# Editing a nanobody against a halobacterial DUF2267 protein

The target is a DUF2267 domain-containing protein from Halobacteria.

Target sequence: MQYDDVIGEVQHGAQLDSREAALSISRATLTTLSERIQPGEAENLGAQLPEELGRFLEDVDDVERFEFEEFIDRVSERSEVGEDDRADAAFHAQIVMEVVTEAVEPGAIDDVRDQLPTDEGYGDLFELAEQEESPR

Starting nanobody, numbered sequentially along the chain: QVQLQESGGGLVQAGGSLRLSCTTSGFTSDIIYVSWFRQAPGEEREFVGRILARTGRTRYADSVKGRFTISRDNAKNTFYLQMNSLKTEDTAVYYCAAKSLFVEDLYWGQGTQVTVSS

A model of the two together, with the target as the first chain:
């Protein structure tokens, strides 16, 4: 998928008023992801995205371990769309990850998911990317 | 405490229609989506469809696509499954389930019986 397609799908899925808002939540989510997963997997994922988005997966030297609630707090702090609460920020991150999952090969997403334990809450991050299976 | 309650099940002739309701209460975290599942006797529980609570975006199993519609009433915390053009194969216990943010497992209702006679 090209940059305009990815951003358009993010804008539509998140019901945002502008493409700039879609870019903001995409940047906030991908930058936060780069801080949580190993640089090699972040680079592999970013290489399959449009360059304008893939660059956000290359920004961090230090990898930290934090659970999904902290992930969402970081997304909210970085986002410029004025999210009212954690639920807004979580929704934006979930839409971004749904669109990213469509844009890349399944192997790249599987490798990222392997680094994001469900017992740390990261099942929620991919909740909208999943298909018709009965979860849990 | 968290509760989901289905209602509206019953006996209906093939080709008929029925609307199920799922009333939600006691949720402290936001609901991400509500799903409908069904289970026929001797079969595994199967996905019917879901609705995202925030946007109203829906998705359906192929077997019901075009015949069933999921909707919501935010004022009453109620979600609906409108079932049209019912077939005998639609006979099952229907369950609503809700995914809440930060809660790994789904919350489930107790189910409502739908019986479609030919």
């Amino acid at each position: 998928m090209q940059y305009d397609d990815v951003i358009g799908e993010v804008q539509h899925g998140a019901q945002l008023d502008s493409r700039e808002a879609a870019l903001s939540i995409s940047r906030a989510t991908l930058t936060t992801l780069s801080e949580r997963i190993q640089p090699g997997e972040a680079e592999n994922l970013g290489a399959q995205l449009p360059e304008e988005l893939g660059r956000f997966l290359e920004d961090v030297d230090d990898v930290e371990r934090f659970e999904f609630e902290e992930f969402i707090d970081r997304v909210s702090e970085r986002s410029e769309v004025g999210e009212d609460d954690r639920a807004d920020a979580a929704f934006h991150a979930q839409i971004v990850m749904e669109v990213v999952t469509e844009a890349v090969e399944p192997g790249a997403i599987d490798d990222v998911r392997d680094q994001l334990p469900t017992d740390e809450g990261y099942g929620d991050l991919f909740e909208l990317a999943e298909q018709e299976e009965s979860p849990r | 405490q968290v509760q989901l309650q289905e209602s509206g099940g019953g006996l209906v002739q093939a080709g008929g229609s029925l609307r199920l309701s799922c009333t939600t209460s006691g949720f402290t975290s936001d609901i991400i989506y509500v799903s409908w599942f069904r289970q026929a006797p001797g079969e595994e529980r199967e996905f019917v469809g879901r609705i995202l609570a925030r946007t109203g975006r829906t998705r359906y199993a192929d077997s019901v696509k075009g015949r069933f519609t999921i909707s919501r009433d935010n004022a009453k915390n109620t979600f609906y499954l409108q079932m049209n053009s019912l077939k005998t194969e639609d006979t099952a216990v229907y369950y609503c389930a809700a995914k809440s943010l930060f809660v790994e497992d789904l919350y489930w209702g107790q189910g409502t019986q739908v019986t479609v006679s030919s």

Nothing here is measured in an assay; all structures and effects on binding are a model's predictions.

## Trial 1: R54G

R54G, in CDR2, comes out far behind the starting design in the prediction. The binder's Arg54 lies against a target helix at Ala87, Asp88 and Phe91, and forms a salt bridge with Asp88. With glycine, the model cannot place the nanobody reliably. Losing both the charge and the packing surface is the likely cause. The starting design remains the baseline.

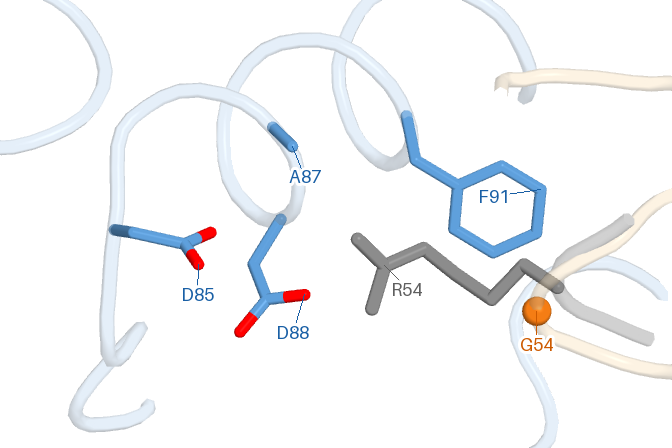
R54G, with the old side chain in gray, the new residue in orange, and target Asp85, Ala87, Asp88 and Phe91 in blue. In every panel, a dashed line is a polar contact in that particular model; some don't hold up in repeat predictions, and the text doesn't count them.

## Trial 2: S100I

The prediction puts S100I level with the baseline. Serine and isoleucine at this CDR3 position both just graze target Asp124. Elsewhere, binder Phe47 and Arg50 pick up target Glu133, while binder Asp30 loses its contact with target Ala87 and its unfavorable closeness to Asp85. These shifts bring no net advantage, and the edit is not kept.

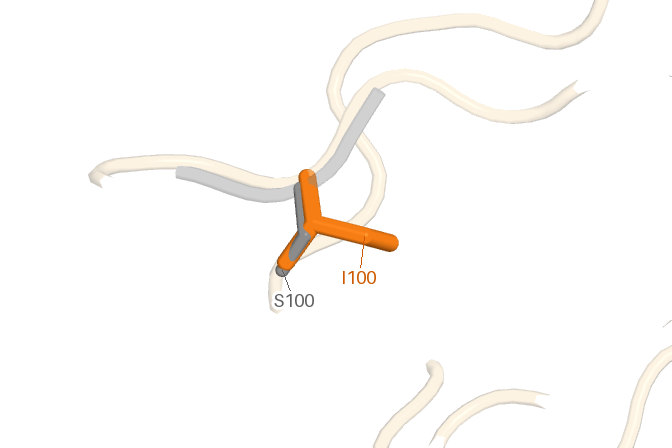
S100I, with no target residue near enough to draw.

## Trial 3: L101E

With L101E, the design falls far behind in the prediction. Leu101 in CDR3 rests on target Ala87 and Ala90, whose methyl groups make a small nonpolar patch on the helix. The glutamate variant yields no dependable complex. Plausibly, a carboxylate is costly to bury against alanines, which cannot replace the water it gives up. Leucine stays.

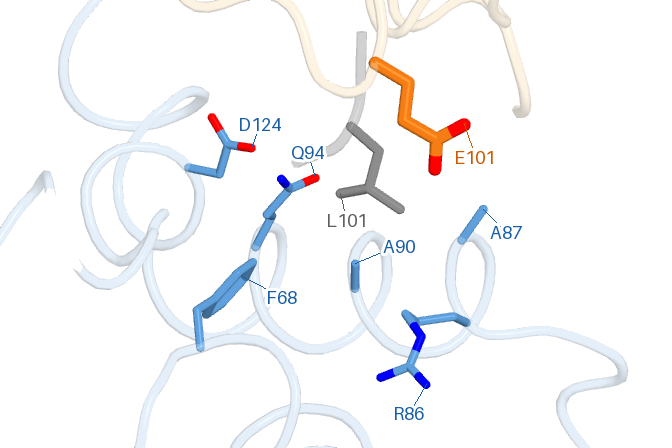
L101E among target Phe68, Arg86, Ala87, Ala90, Gln94 and Asp124.

## Trial 4: Y33H

Y33H comes out ahead in the prediction. Tyr33 in CDR1 lies against target Glu127 and hydrogen bonds to it, and histidine does both with a smaller ring. Binder Phe37, Phe47 and Arg50 also gain packing against Glu133 in the target's C-terminal tail. The compact ring may leave the tail more room to settle. The edit enters the baseline.

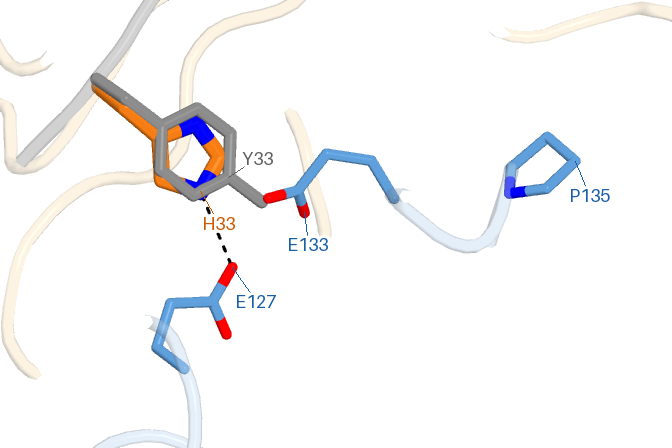
Y33H beside target Glu127, Glu133 and Pro135.

## Trial 5: R59Y

R59Y makes no real difference to the prediction. In the baseline, Arg59 of CDR2 hydrogen bonds to the target backbone at Glu130 and Gln131 and pairs with Glu133. Tyrosine instead leans on Gln131, which binder Arg50 and Leu52 now also reach, while framework residues Phe37 and Phe47 lose tail contacts. The tail seems to trade one arrangement for a comparable one. Arg59 is retained.

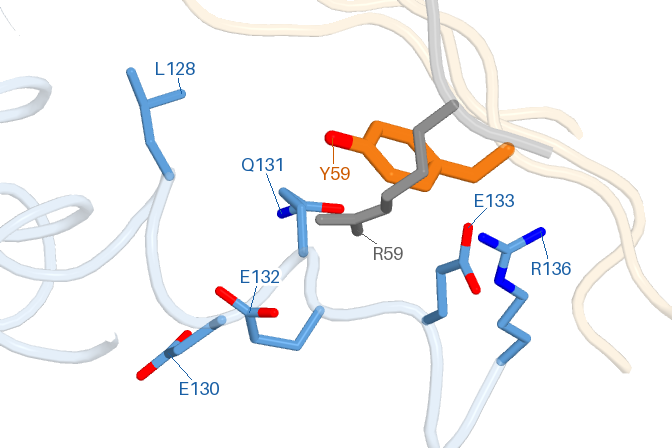
R59Y with target Leu128, Glu130, Gln131, Glu132, Glu133 and Arg136.

## Trial 6: K99S

The prediction places K99S far behind the baseline. Lys99 in CDR3 makes a salt bridge with target Asp124 and runs alongside Glu127. Serine can hydrogen bond to Glu127, but it is short and neutral, and the bridge disappears. Binder Asp30, Arg50 and Thr55 lose packing too. This acidic stretch of helix appears to need a positive charge with some reach, so lysine stays.

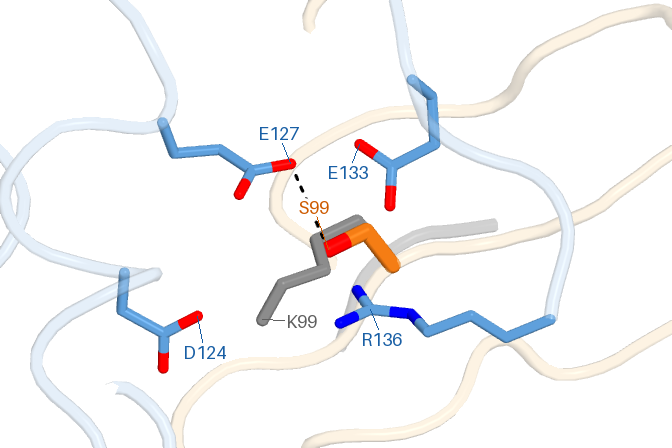
K99S near target Asp124, Glu127, Glu133 and Arg136.

## Trial 7: E104P

E104P finishes about even with the baseline in the prediction. Glu104 in CDR3 has a backbone hydrogen bond to Arg136, the target's last residue, which proline only brushes. Binder Arg59 also loses its bond to the backbone of target Gln131. Such bonds may be worth little because chain ends tend to be mobile. The baseline is unchanged.

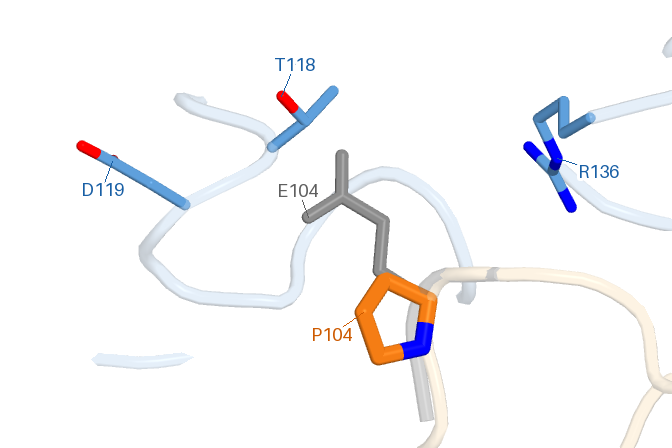
E104P with target Thr118, Asp119 and Arg136.

## Trial 8: R50K

R50K comes out neither ahead nor behind in the prediction. Arg50 in CDR2 sits against target Glu133 and forms a salt bridge with it, and lysine reproduces both interactions. One long, positive side chain apparently serves as well as the other here. The baseline keeps arginine.

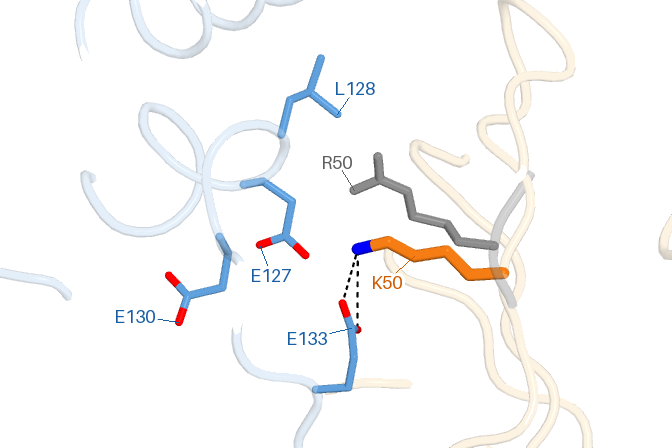
R50K alongside target Glu127, Leu128, Glu130 and Glu133.

## Trial 9: T55G

T55G moves the design ahead in the prediction. Thr55 in CDR2 touches target Gln15 and Phe91, whereas glycine keeps only a faint contact with Gln15. The neighboring binder residue Arg54, however, gains a salt bridge to target Asp85, while binder Arg50 loses its packing against target Glu133.

Glycine allows backbone angles that threonine resists, so it may let the loop present Arg54 better to the acidic residues at the start of the helix. The edit joins Y33H in the baseline.

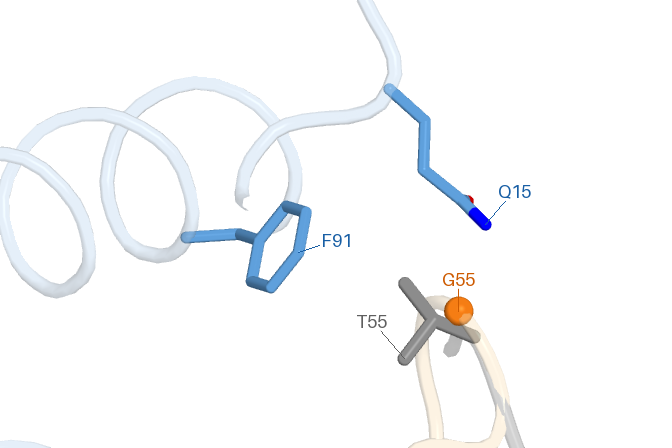
T55G next to target Gln15 and Phe91.

## Trial 10: R50N

For R50N, the prediction is essentially a tie. In this baseline, binder Arg50 only skims target Glu127 and Glu130. Asparagine adds a hydrogen bond to target Gln131, but binder Phe37 parts from target Ser134, and binder Arg59 loses its bridge to target Glu133. Since a neutral amide is tolerated as well as lysine, charge at position 50 looks dispensable. The edit is not carried forward.

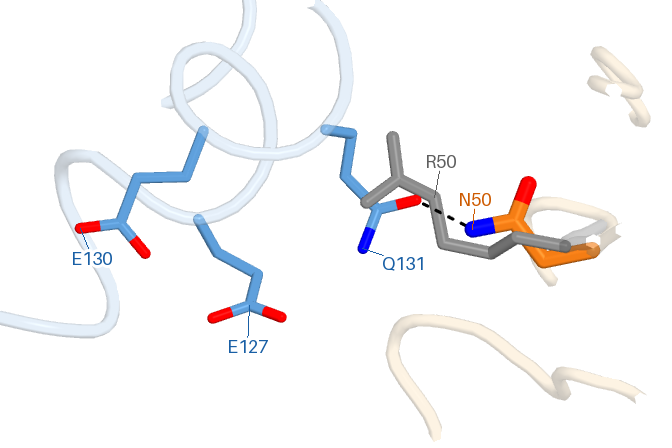
R50N with target Glu127, Glu130 and Gln131.

## Trial 11: K99F

K99F lands far behind the baseline in the prediction. Phenylalanine cannot replace the salt bridge from binder Lys99 to target Asp124, and the model finds no trustworthy arrangement of the complex. Both a small polar residue and a large nonpolar one fare badly here, which suggests that the missing charge beside target Asp124 and Glu127 is the shared problem. Lys99 remains.

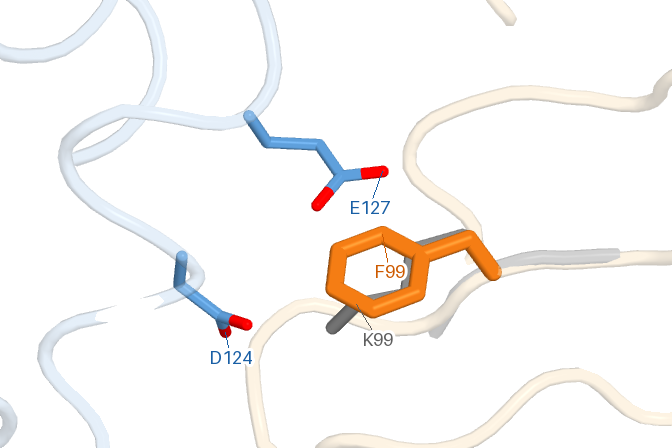
K99F laid onto the earlier design's pose, with target Asp124 and Glu127.

## Trial 12: R57Y

In the prediction, R57Y comes out behind. Arg57 in CDR2 forms a salt bridge with Glu98 on a target helix. With tyrosine the nanobody shifts, and the new side chain hydrogen bonds to the backbone of target Gly13 and meets Phe91, Ser134 and Pro135.

Binder Leu101 and Phe102 gain contact with target Arg86 and Ile72, respectively, but binder Phe37 and Phe47 lose packing against the tail. The new contacts apparently do not repay the lost salt bridge and the altered fit. Arginine is kept.

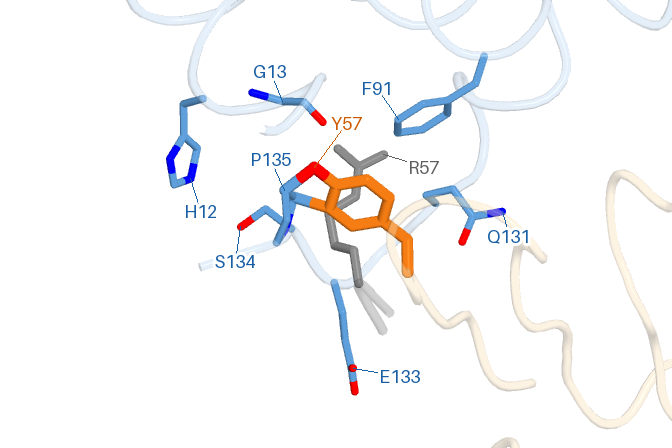
R57Y among target residues including Gly13, Phe91, Ser134 and Pro135.

## Trial 13: S100I

S100I, now made on the baseline carrying Y33H+T55G, comes out ahead in the prediction. Either side chain has only marginal contact with target Asp124, and nothing is gained or lost elsewhere, so the contacts do not explain the result.

Isoleucine might steady CDR3 between Lys99 and Leu101. Because the same edit is neutral in the starting design, any such benefit would have to depend on the surrounding sequence. The edit is carried forward.

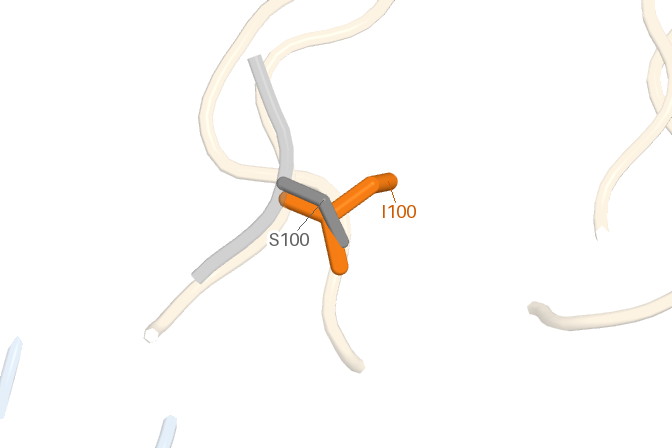
S100I in close-up, where no target residue lies close enough to be shown.

## Trial 14: L106D

L106D leaves the design level in the prediction. Leu106 in CDR3 sits at the fringe of target Ser134, Pro135 and Arg136. Aspartate makes only glancing contact with Arg136 and forms no salt bridge, while binder Arg54 loses its packing against target Asp88. The position is probably too peripheral for an opposite charge to help. Leucine stays.

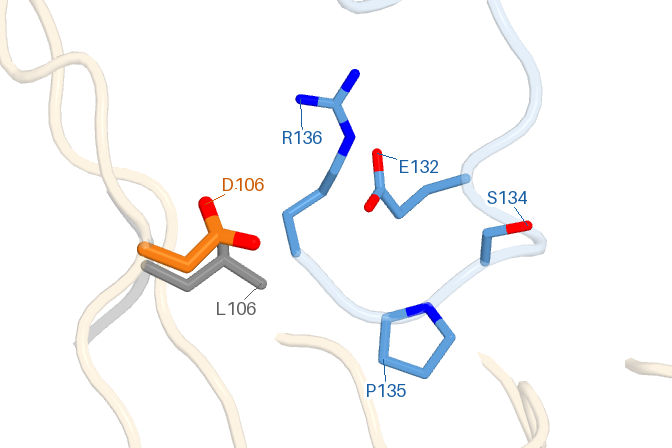
L106D near target Glu132, Ser134, Pro135 and Arg136.

## Trial 15: E104P

On the current baseline, E104P again draws even in the prediction. The backbone hydrogen bond from binder Glu104 to target Arg136 disappears, and proline has no lasting contact with the target. The same outcome in two backgrounds suggests that this bond contributes little. The edit is set aside.

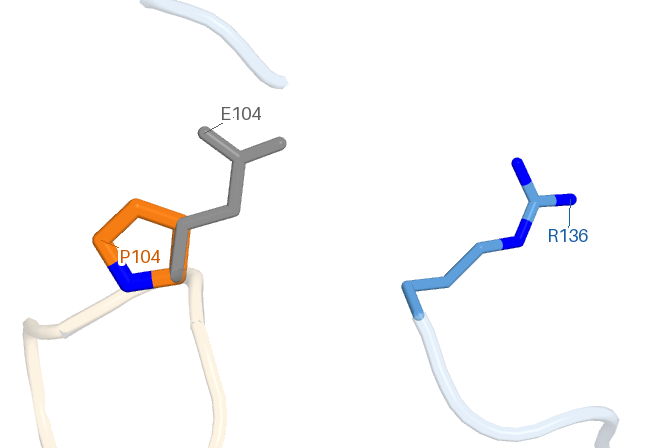
E104P beside target Arg136.

## Trial 16: R54Y

R54Y ends up behind the baseline in the prediction. Binder Arg54 now bridges to target Asp85 and Asp88 while lying across Ala87, Asp88 and Phe91. Tyrosine preserves that packing and hydrogen bonds to Asp85, but cannot form the salt bridges.

The setback is smaller than with glycine, though the baselines differ. A reasonable reading is that bulk does part of the work at this position and positive charge adds to it. Arg54 stays.

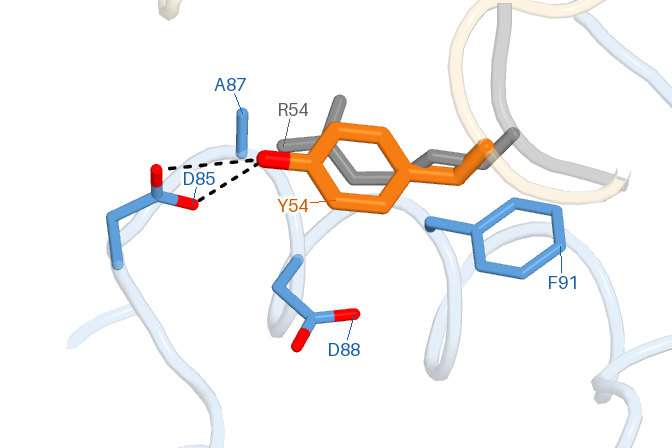
R54Y with target Asp85, Ala87, Asp88 and Phe91.

## Final design: Y33H+T55G+S100I

The best design carries Y33H+T55G+S100I. It comes out far ahead of the starting nanobody in the prediction, and its interface is modelled with confidence.

Final sequence: QVQLQESGGGLVQAGGSLRLSCTTSGFTSDIIHVSWFRQAPGEEREFVGRILARGGRTRYADSVKGRFTISRDNAKNTFYLQMNSLKTEDTAVYYCAAKILFVEDLYWGQGTQVTVSS

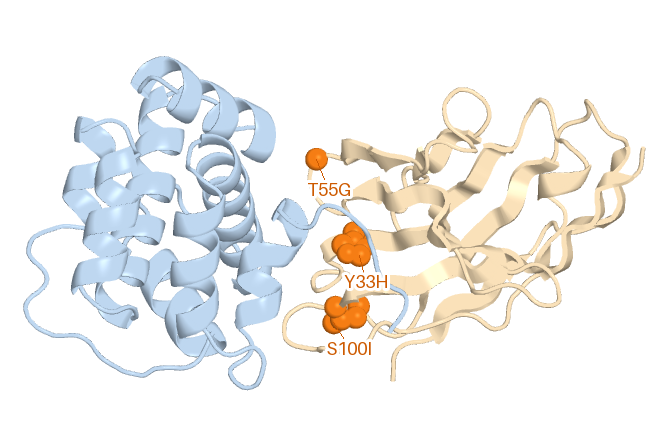
The whole final complex, with the target in pale blue, the binder in pale orange and the side chains that differ from the start as orange spheres.

## What this target wants from a binder

The predictions favor long, positive side chains facing the acidic residues on and beside the target's helices. Binder Lys99 pairs with target Asp124, binder Arg54 with Asp85 and Asp88, and binder Arg57 with Glu98. Every neutral replacement tried at these positions falls behind, even when it makes new contacts.

Nonpolar packing accompanies these charges. Binder Leu101 covers target Ala87 and Ala90, where leucine is strongly favored over glutamate. Binder Phe102 nestles against target Phe68, Glu69, Ile72 and Arg86, although no edit tests its importance.

Around these anchors, the predictions favor a compact hydrogen-bonding histidine at binder position 33, facing target Glu127, and glycine at 55. With those in place, they also favor isoleucine at 100. The last two hardly meet the target, so an anchor's neighbors can matter without adding contacts of their own.

Binder positions 50, 59, 104 and 106, along the target's tail, tolerate the replacements tried but gain nothing from them. For predicted binding, the changes to avoid are removing the positive charge at 54, 57 or 99 and putting an acidic side chain at 101.